Substitutions in a nanobody against a bacterial GxxExxY protein

The target is a bacterial GxxExxY protein: MVLLEQICSRFHLVARQLRSRHDGRPTIDVTDEYDVQDLMHALLWLHFVDVRPEEYTPSYAGKASRMDFLLKRESIVVELKMTRPGLAAKELSSQLIEDIERYKAHPDCQALLCFVYDPAGLIPNPRGIEADLNRDREPFPVRVLIRP

The starting nanobody, numbered sequentially along its chain, is: QVQLQESGGGLVQAGGSLRLSCAASGRTFSLIFMGWYRQAPGKEREFVATIFWNGETIYADSVKGRFTISRDNAKNTVYLQMNSLKPEDTAVYYCAAVELRRVVGRGSLSPSRYWGQGTQVTVSS

In silico complex, binder last:
């Protein structure tokens, strides 16, 4: 979990620097949630041996779902969101709570990290949402990180 | 493609030092990160150190203060300086690199990970 937090805390710096790489190098712009997923995939591969993208979950309540990443050796699910105009903080919190309940029931998941990328600063109280949703209690640890 | 070639492994006594090198060849301008892993006999491969293209570094706790990762951009080479070596550091050390490209016509990024062949480091007590 600590290594994941270090990666997520550096994500915005990495994304900004990819836009303005030195002459002769391809530039990369992170513009949507799929770009966030692909950049995070690269960052996770640098630090974890067994990263499984888009892993299907067993049916829960008659509905199959797909997690963004499973760190297989660590049994940690990594879920990624990117803020957009019109996404209210209350709606974001509801989506995160739904993810927590879904993965809490998952047999291969022993912990959840939710990373919310908010480069435009659309979330007015990110530390407050983190404090409300973080579950450092033993049965099923949850860490919500809103960055920058 | 990208190829990674490690060198600099060997036998050293406890308390000694070694410097590993990893040279990248091929399409190297798309590499975002390079780093080191290690695998001791009967154990799983584990993260050691990473260097980002901007020079920032991350280390595993077990090697902080003893190992230093660095890079030579002109040679596309990454180094691991290993000081104060312990018998527990005995392993095959693998270089890793990650490429990130935007694929023309898809609109998505395409990450790829490459491994070197490994170099043996043996620390005798």
């Amino acid at each position: 979990m600590v290594l994941l937090e270090q990666i997520c805390s550096r994500f915005h710096l990495v994304a900004r620097q990819l836009r303005s790489r030195h002459d002769g190098r391809p530039t990369i712009d992170v513009t949507d949630e799929y770009d966030v997923q692909d950049l995070m995939h690269a960052l996770l591969w640098l630090h974890f041996v067994d990263v499984r993208p888009e892993e299907y979950t067993p049916s829960y309540a008659g509905k199959a779902s797909r997690m963004d990443f499973l760190l297989k050796r660590e049994s940690i699910v990594v879920e990624l969101k990117m803020t957009r105009p019109g996404l209210a903080a209350k709606e974001l919190s509801s989506q995160l709570i739904e993810d927590i309940e879904r993965y809490k029931a998952h047999p291969d998941c022993q912990a959840l990290l939710c990373f919310v990328y908010d480069p435009a600063g659309l979330i007015p109280n990110p530390r407050g949402i983190e404090a409300d949703l973080n579950r450092d209690r033993e049965p099923f640890p949850v860490r919500v990180l809103i960055r920058p | 493609q990208v190829q990674l070639q490690e060198s600099g492994g060997g036998l050293v006594q406890a308390g000694g030092s070694l410097r590993l090198s990893c040279a990248a060849s091929g399409r190297t301008f798309s590499l975002i990160f390079m780093g080191w892993y290690r695998q001791a006999p009967g154990k799983e491969r584990e993260f050691v150190a990473t260097i980002f293209w901007n020079g920032e570094t991350i280390y595993a706790d077990s090697v902080k203060g003893r190992f230093t990762i660095s890079r030579d951009n002109a040679k596309n080479t990454v180094y691991l300086q290993m000081n104060s070596l312990k018998p527990e550091d005995t392993a095959v050390y693998y270089c890793a690199a990650v490429e990130l490209r935007r694929v023309v016509g898809r609109g998505s990024l395409s990450p790829s990970r490459y491994w070197g062949q490994g170099t043996q480091v043996t620390v005798s007590s």

All structures and binding effects here are computed predictions, and experiments might show something different.

Would F33->L, in the binder's CDR1, count as an affinity-maturing change? Yes, predicted affinity improves. F33 lies against target A42, L43 and L46, and leucine keeps L43 and L46, although binder Y37 loses a hydrogen bond to the backbone of target W45. A smaller hydrophobic side chain may fit this helix surface more comfortably. This candidate becomes the incumbent, the design on which further substitutions are made.

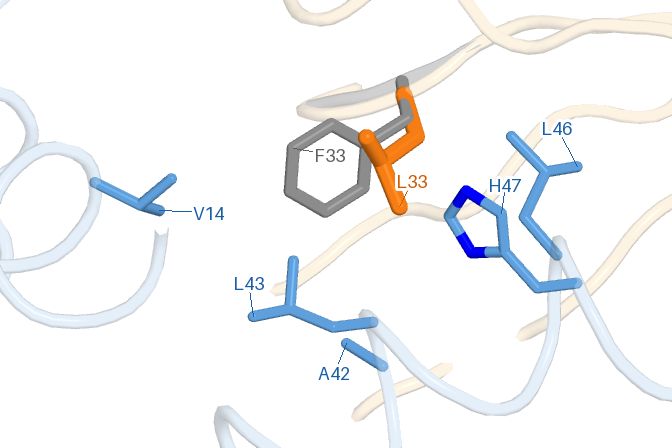
F33->L beside target A42, L43 and L46, with the old side chain gray, the new one orange and target residues blue. Dashes in these pictures mark polar contacts in a single prediction; the discussion ignores those that don't recur across predictions.

What is the effect of T50->S in CDR2 together with S108->N in CDR3? Positive, as modelled, and both are carried forward. Serine keeps threonine's contacts with target L46 and H47, including the hydrogen bond to H47, while either residue at 108 only grazes target D38. Binder L33 now reaches target H47, and binder F29 reaches target R25. Shedding a methyl group may let the surfaces settle together, but this candidate cannot separate the two substitutions.

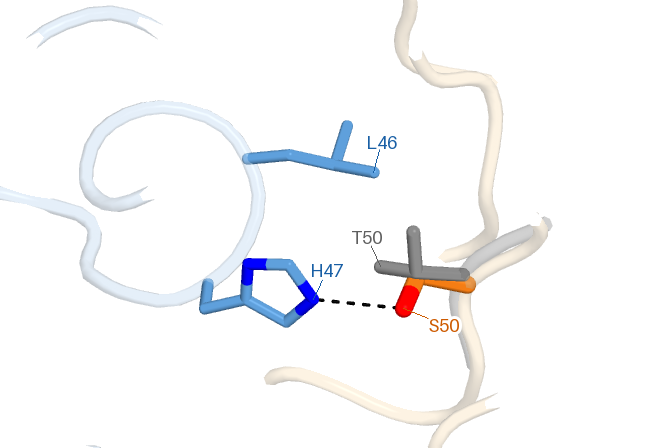
T50->S beside target L46 and H47.

What would you expect from I58->Y in CDR2? Expect weaker binding, most likely. Tyrosine retains isoleucine's contacts with target L3, R10 and H47 and adds Q6. However, target R10 loses its contact with binder F52 and its hydrogen bond to the backbone of binder T57, so the larger ring may disturb its neighbours. I58 stays.

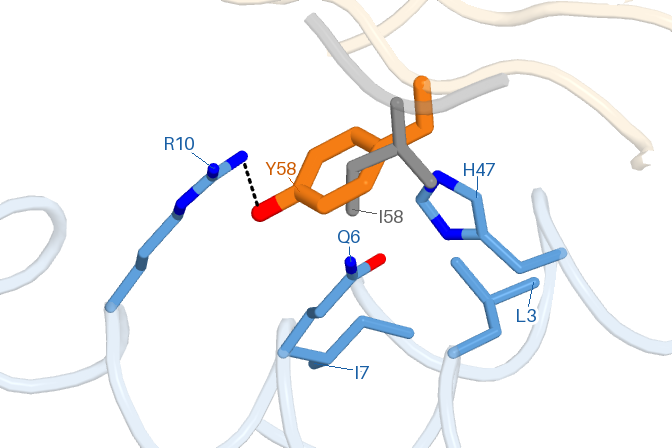
I58->Y among target L3, Q6, R10 and H47.

Can you say whether L109->Y, in CDR3, raises binding? It doesn't; predicted binding is about flat. Tyrosine keeps target I28 and D38, drops D35 and gains a hydrogen bond to the backbone of target D29. Binder R102 loses its own bond to that backbone, so the changes may cancel. The incumbent stands.

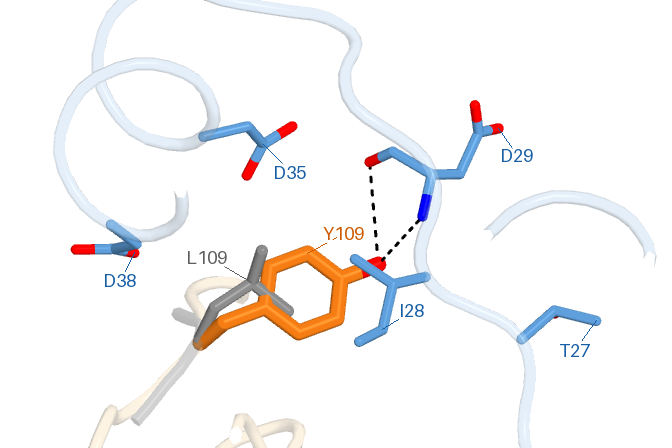
L109->Y near target I28, D29, D35 and D38.

Do F29->D and L31->I, both in CDR1, weaken or strengthen binding? Neither; it is roughly steady in the prediction. Binder position 29 hydrogen-bonds to target R21 and R25 through its backbone, which aspartate can also do, while its packing shifts from R25 to P26. Either residue at 31 merely brushes target R21. The pair is not kept.

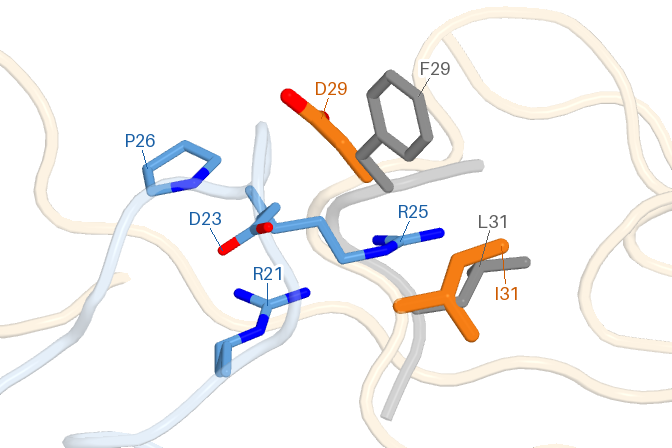
F29->D and L31->I near target R21, R25 and P26.

Does S112->F, in CDR3, help or hurt? Neither, by the prediction. Serine hardly reaches target W45, and phenylalanine does no better, so the ring apparently finds little surface to cover. Nearby CDR3 contacts with target I28, D29 and D35 lapse without a clear cost. S112 remains.

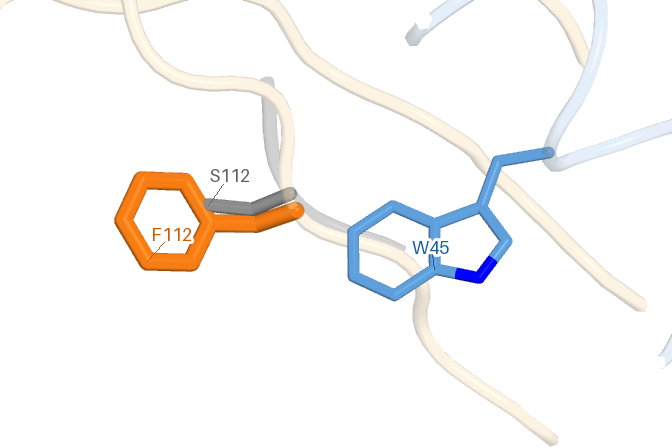
S112->F beside target W45.

Would F29->D, N54->G and L109->Y, spanning all three CDRs, mature affinity together? Yes, computed affinity rises, and this candidate becomes the incumbent. Binder D29 rests on target P26 and gives up the backbone bonds to R21 and R25, while the backbone of binder L31 takes up R21. Glycine loses asparagine's hydrogen bond to target Q17, and neighbouring binder W53 moves from Q17 and L18 to R25. Y109 again replaces binder R102 in bonding to target D29, this time keeping D35. Glycine's flexibility may permit the rearrangement, but it is not tested alone, so the gain belongs to the combination.

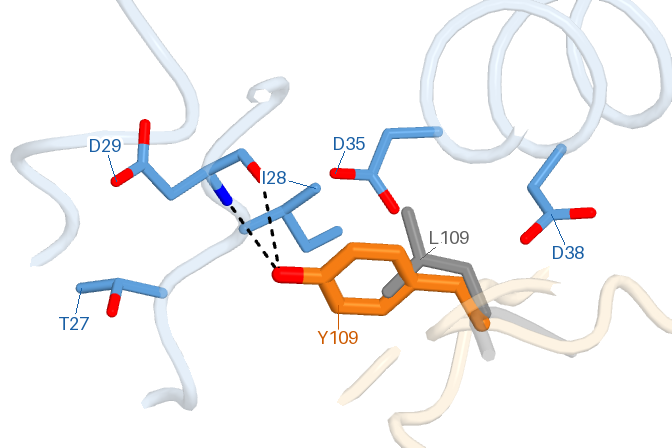
L109->Y with target T27, I28, D29, D35 and D38.

What is the effect of L33->F in CDR1 with V103->L and Y109->L in CDR3? Negative, and the predicted loss is large. Phenylalanine gains target V14 and A42 but leaves H47, and leucine at 109 cannot make tyrosine's bond to target D29. Position 103 has no consistent target contact either way. Undoing the helpful substitution at 33 plausibly contributes, though the contacts do not explain the size of the drop. All three are discarded.

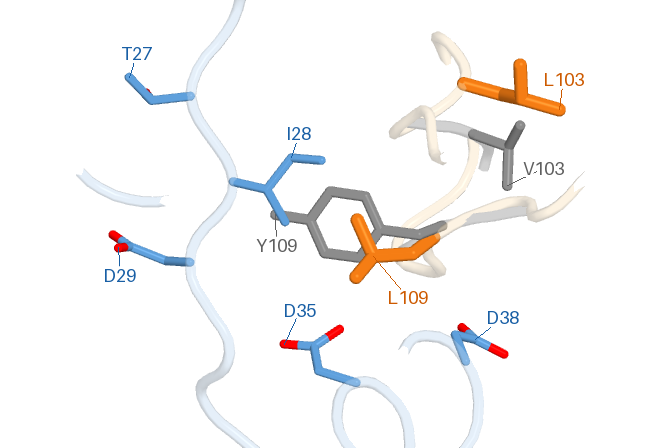
Y109->L and V103->L, shown with target I28, D29, D35 and D38.

What would you expect if R113->E were applied to CDR3? Probably weaker binding. Arginine hydrogen-bonds to the backbone of target W45, F48 and V49, whereas glutamate only leans on W45. A carboxylate cannot donate hydrogen bonds to backbone carbonyls, which likely explains the loss. Binder S50 also parts from target L46, and binder V98 from target W45. The incumbent keeps arginine.

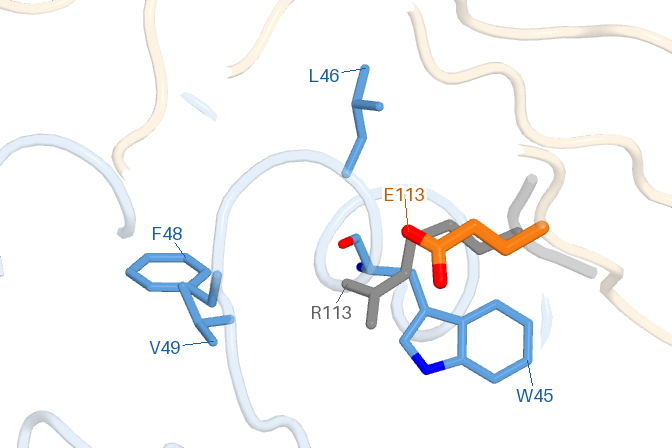
R113->E beside target W45, L46, F48 and V49.

Does R113->S raise binding? It doesn't; it lowers predicted binding. Serine still touches target W45, but the same backbone bonds and neighbouring contacts disappear. Because serine is uncharged, glutamate's negative charge is probably not the whole problem: the position seems to need a donor with a long reach. R113 stays.

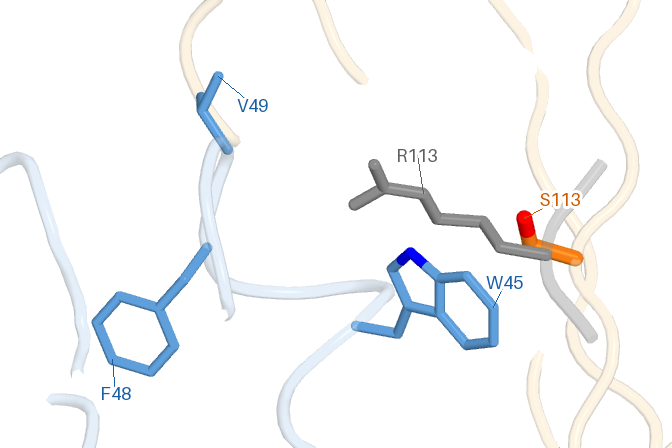
R113->S beside target W45, F48 and V49.

Do T57->W in CDR2 and R113->M in CDR3 weaken or strengthen binding? They weaken it in the model. Position 57 bonds to target R10 through its backbone with either side chain. Methionine lies against target W45 and L46 but makes none of arginine's hydrogen bonds. Length and hydrophobic contact seem a poor replacement for those bonds, although W57 may share the blame. Neither is kept.

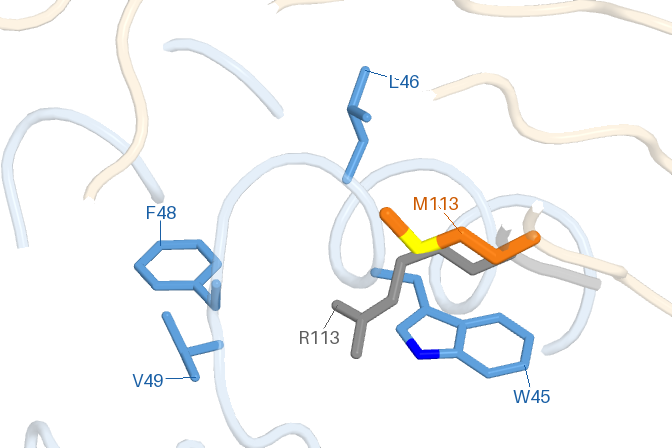
R113->M beside target W45, L46, F48 and V49.

Does F52->M, in CDR2, help or hurt? Neither, as computed. Phenylalanine contacts target V14 and L43, while methionine contacts V14 and R10, and binder L33 picks up target A42. A flexible hydrophobic chain appears to cover this patch about as well as a ring. The incumbent retains F52.

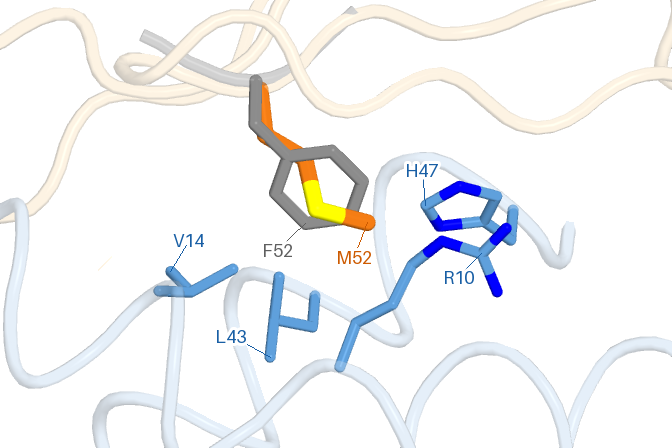
F52->M among target R10, V14, L43 and H47.

Would P111->M, in CDR3, be an affinity-maturing change? No, predicted affinity stays about level. Methionine preserves proline's contacts with target H41, A42 and W45 and extends to D38. Binder L100 meanwhile loses target D38, so contact may simply be redistributed. P111 remains.

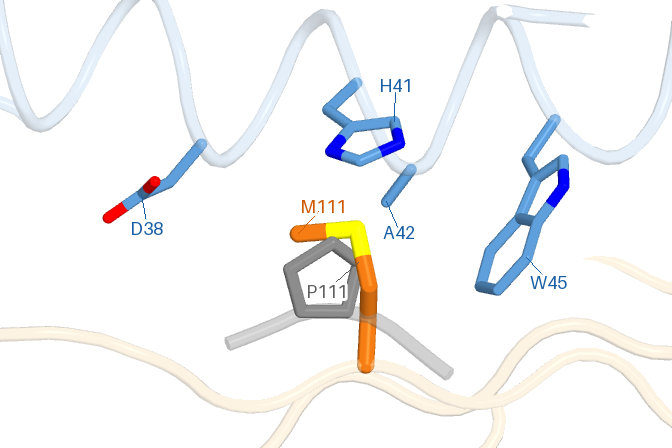
P111->M against target D38, H41, A42 and W45.

What is the effect of N108->S, which restores the starting residue? Neutral, in the prediction. In the incumbent, asparagine touches and hydrogen-bonds to target D35, whereas serine only skims D38. That bond seems to be worth little, perhaps because water can replace it. This hints that T50->S matters more in the earlier pair, though the surrounding design has since changed. N108 stays.

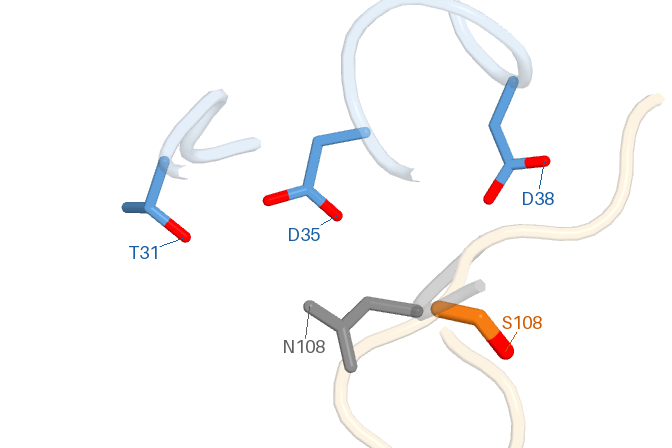
N108->S near target T31, D35 and D38.

What would you expect from R113->A? Expect binding to weaken. Alanine keeps some contact with target W45, but its methyl group cannot bond to the backbone of W45, F48 or V49. New contacts from binder F47 and A96 to target L46 apparently fail to compensate. As with glutamate, serine and methionine, the missing hydrogen bonds are the likeliest cause, and the incumbent stands.

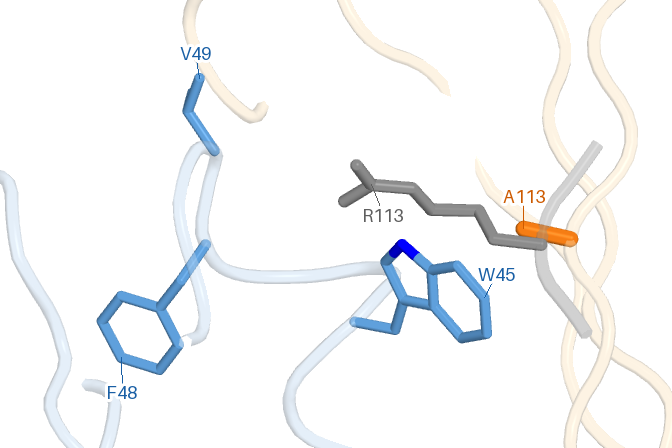
R113->A beside target W45, F48 and V49.

Can you say whether L31->S, G54->L and Y109->I together raise binding? They don't; modelled binding falls. Position 31 loses its backbone bond to target R21, and isoleucine at 109 keeps target I28 and D38 but loses D35 and the hydrogen bonds to D29 and D38. L54 reaches target Q17 and binder W53 returns to Q17 and L18, while CDR1 lets go of target P26, L18 and L43. This looks like a partial reversal of the earlier loop rearrangement, with no single cause isolated. None is carried forward.

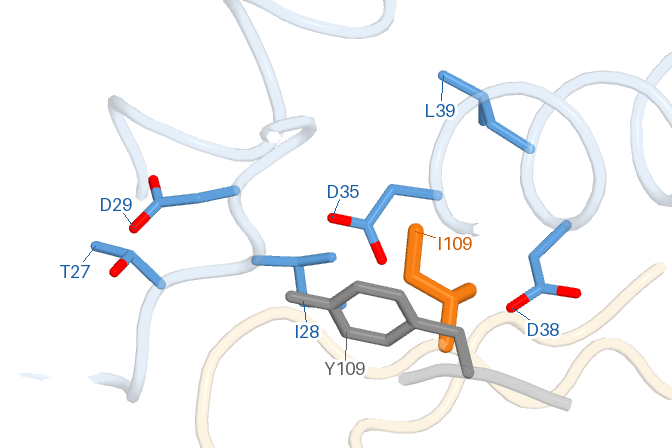
Y109->I near target I28, D29, D35 and D38.

Do F52->V, G54->L and E56->W, all in CDR2, weaken or strengthen binding? They are predicted to weaken it. Valine holds target V14 but loses L43, and L54 meets target Q17. Tryptophan lies along target R10, L13 and Q17 and hydrogen-bonds to Q17, but sacrifices glutamate's salt bridge with R10. The lost charge pair, the shorter side chain at 52 or the loss of glycine could each be responsible. The incumbent is unchanged.

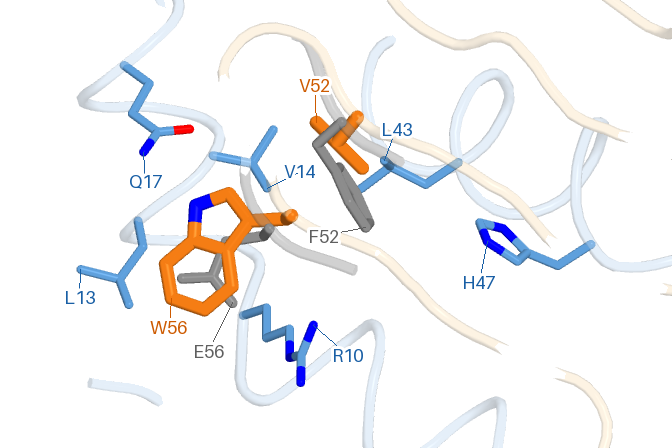
E56->W and F52->V among target R10, L13, V14, Q17 and L43.

Does W53->P, in CDR2, help or hurt? Neither; predicted binding is much the same. Tryptophan rests against target R21 and R25, whereas proline sits on V14 and L18, and the backbone of binder G54 gains a bond to target Q17. The loop seems to have alternative placements of similar value. W53 is retained.

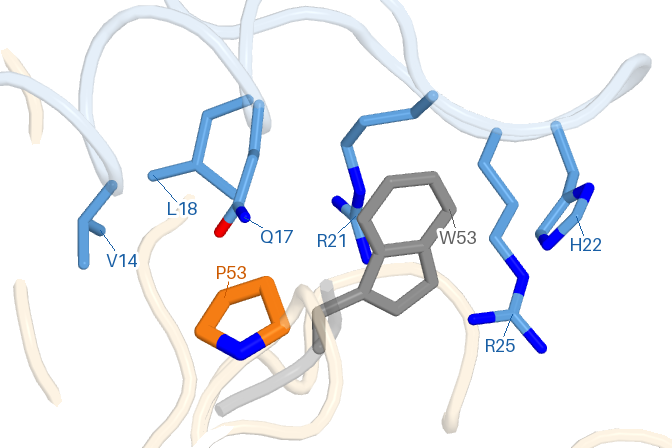
W53->P among target V14, Q17, L18, R21 and R25.

The best design overall carries F29->D, F33->L, T50->S, N54->G, S108->N and L109->Y. It is predicted to be far better than the start, and its interface is modelled with confidence. Its sequence is: QVQLQESGGGLVQAGGSLRLSCAASGRTDSLILMGWYRQAPGKEREFVASIFWGGETIYADSVKGRFTISRDNAKNTVYLQMNSLKPEDTAVYYCAAVELRRVVGRGNYSPSRYWGQGTQVTVSS

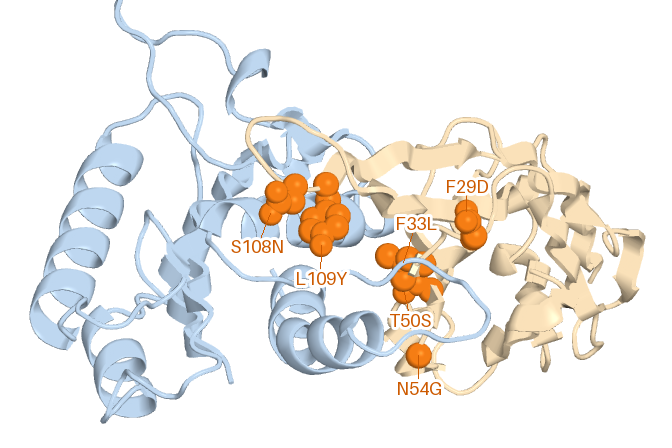
The whole final complex, with the target pale blue, the binder pale orange and side chains that differ from the start as orange spheres.

The predictions favor a binder that covers the target helix around A42, L43, W45, L46 and H47 with compact side chains. Leucine is preferred to phenylalanine at binder position 33, alongside a small hydroxyl-bearing residue at 50 and the nonpolar V98 and P111. At the end of that helix, the clearest preference is for binder R113, whose long side chain donates hydrogen bonds to the target backbone. Binder Y37 bonds to the same stretch and binder E44 pairs with target R73, though neither framework position is varied.

Around this core, the favored binder has a sizeable hydrophobic residue at 52, glycine at 54, glutamate at 56 facing target R10, and tyrosine at 109 reaching the backbone of target D29. Support for these comes from combined substitutions, so each is less certain. Binder positions 53, 108, 111 and 112 tolerate the alternatives tried, without gain. The predictions argue against replacing R113, against phenylalanine at 33 or tyrosine at 58, and against adding packing at the expense of the hydrogen bonds and salt bridge around target W45 and R10.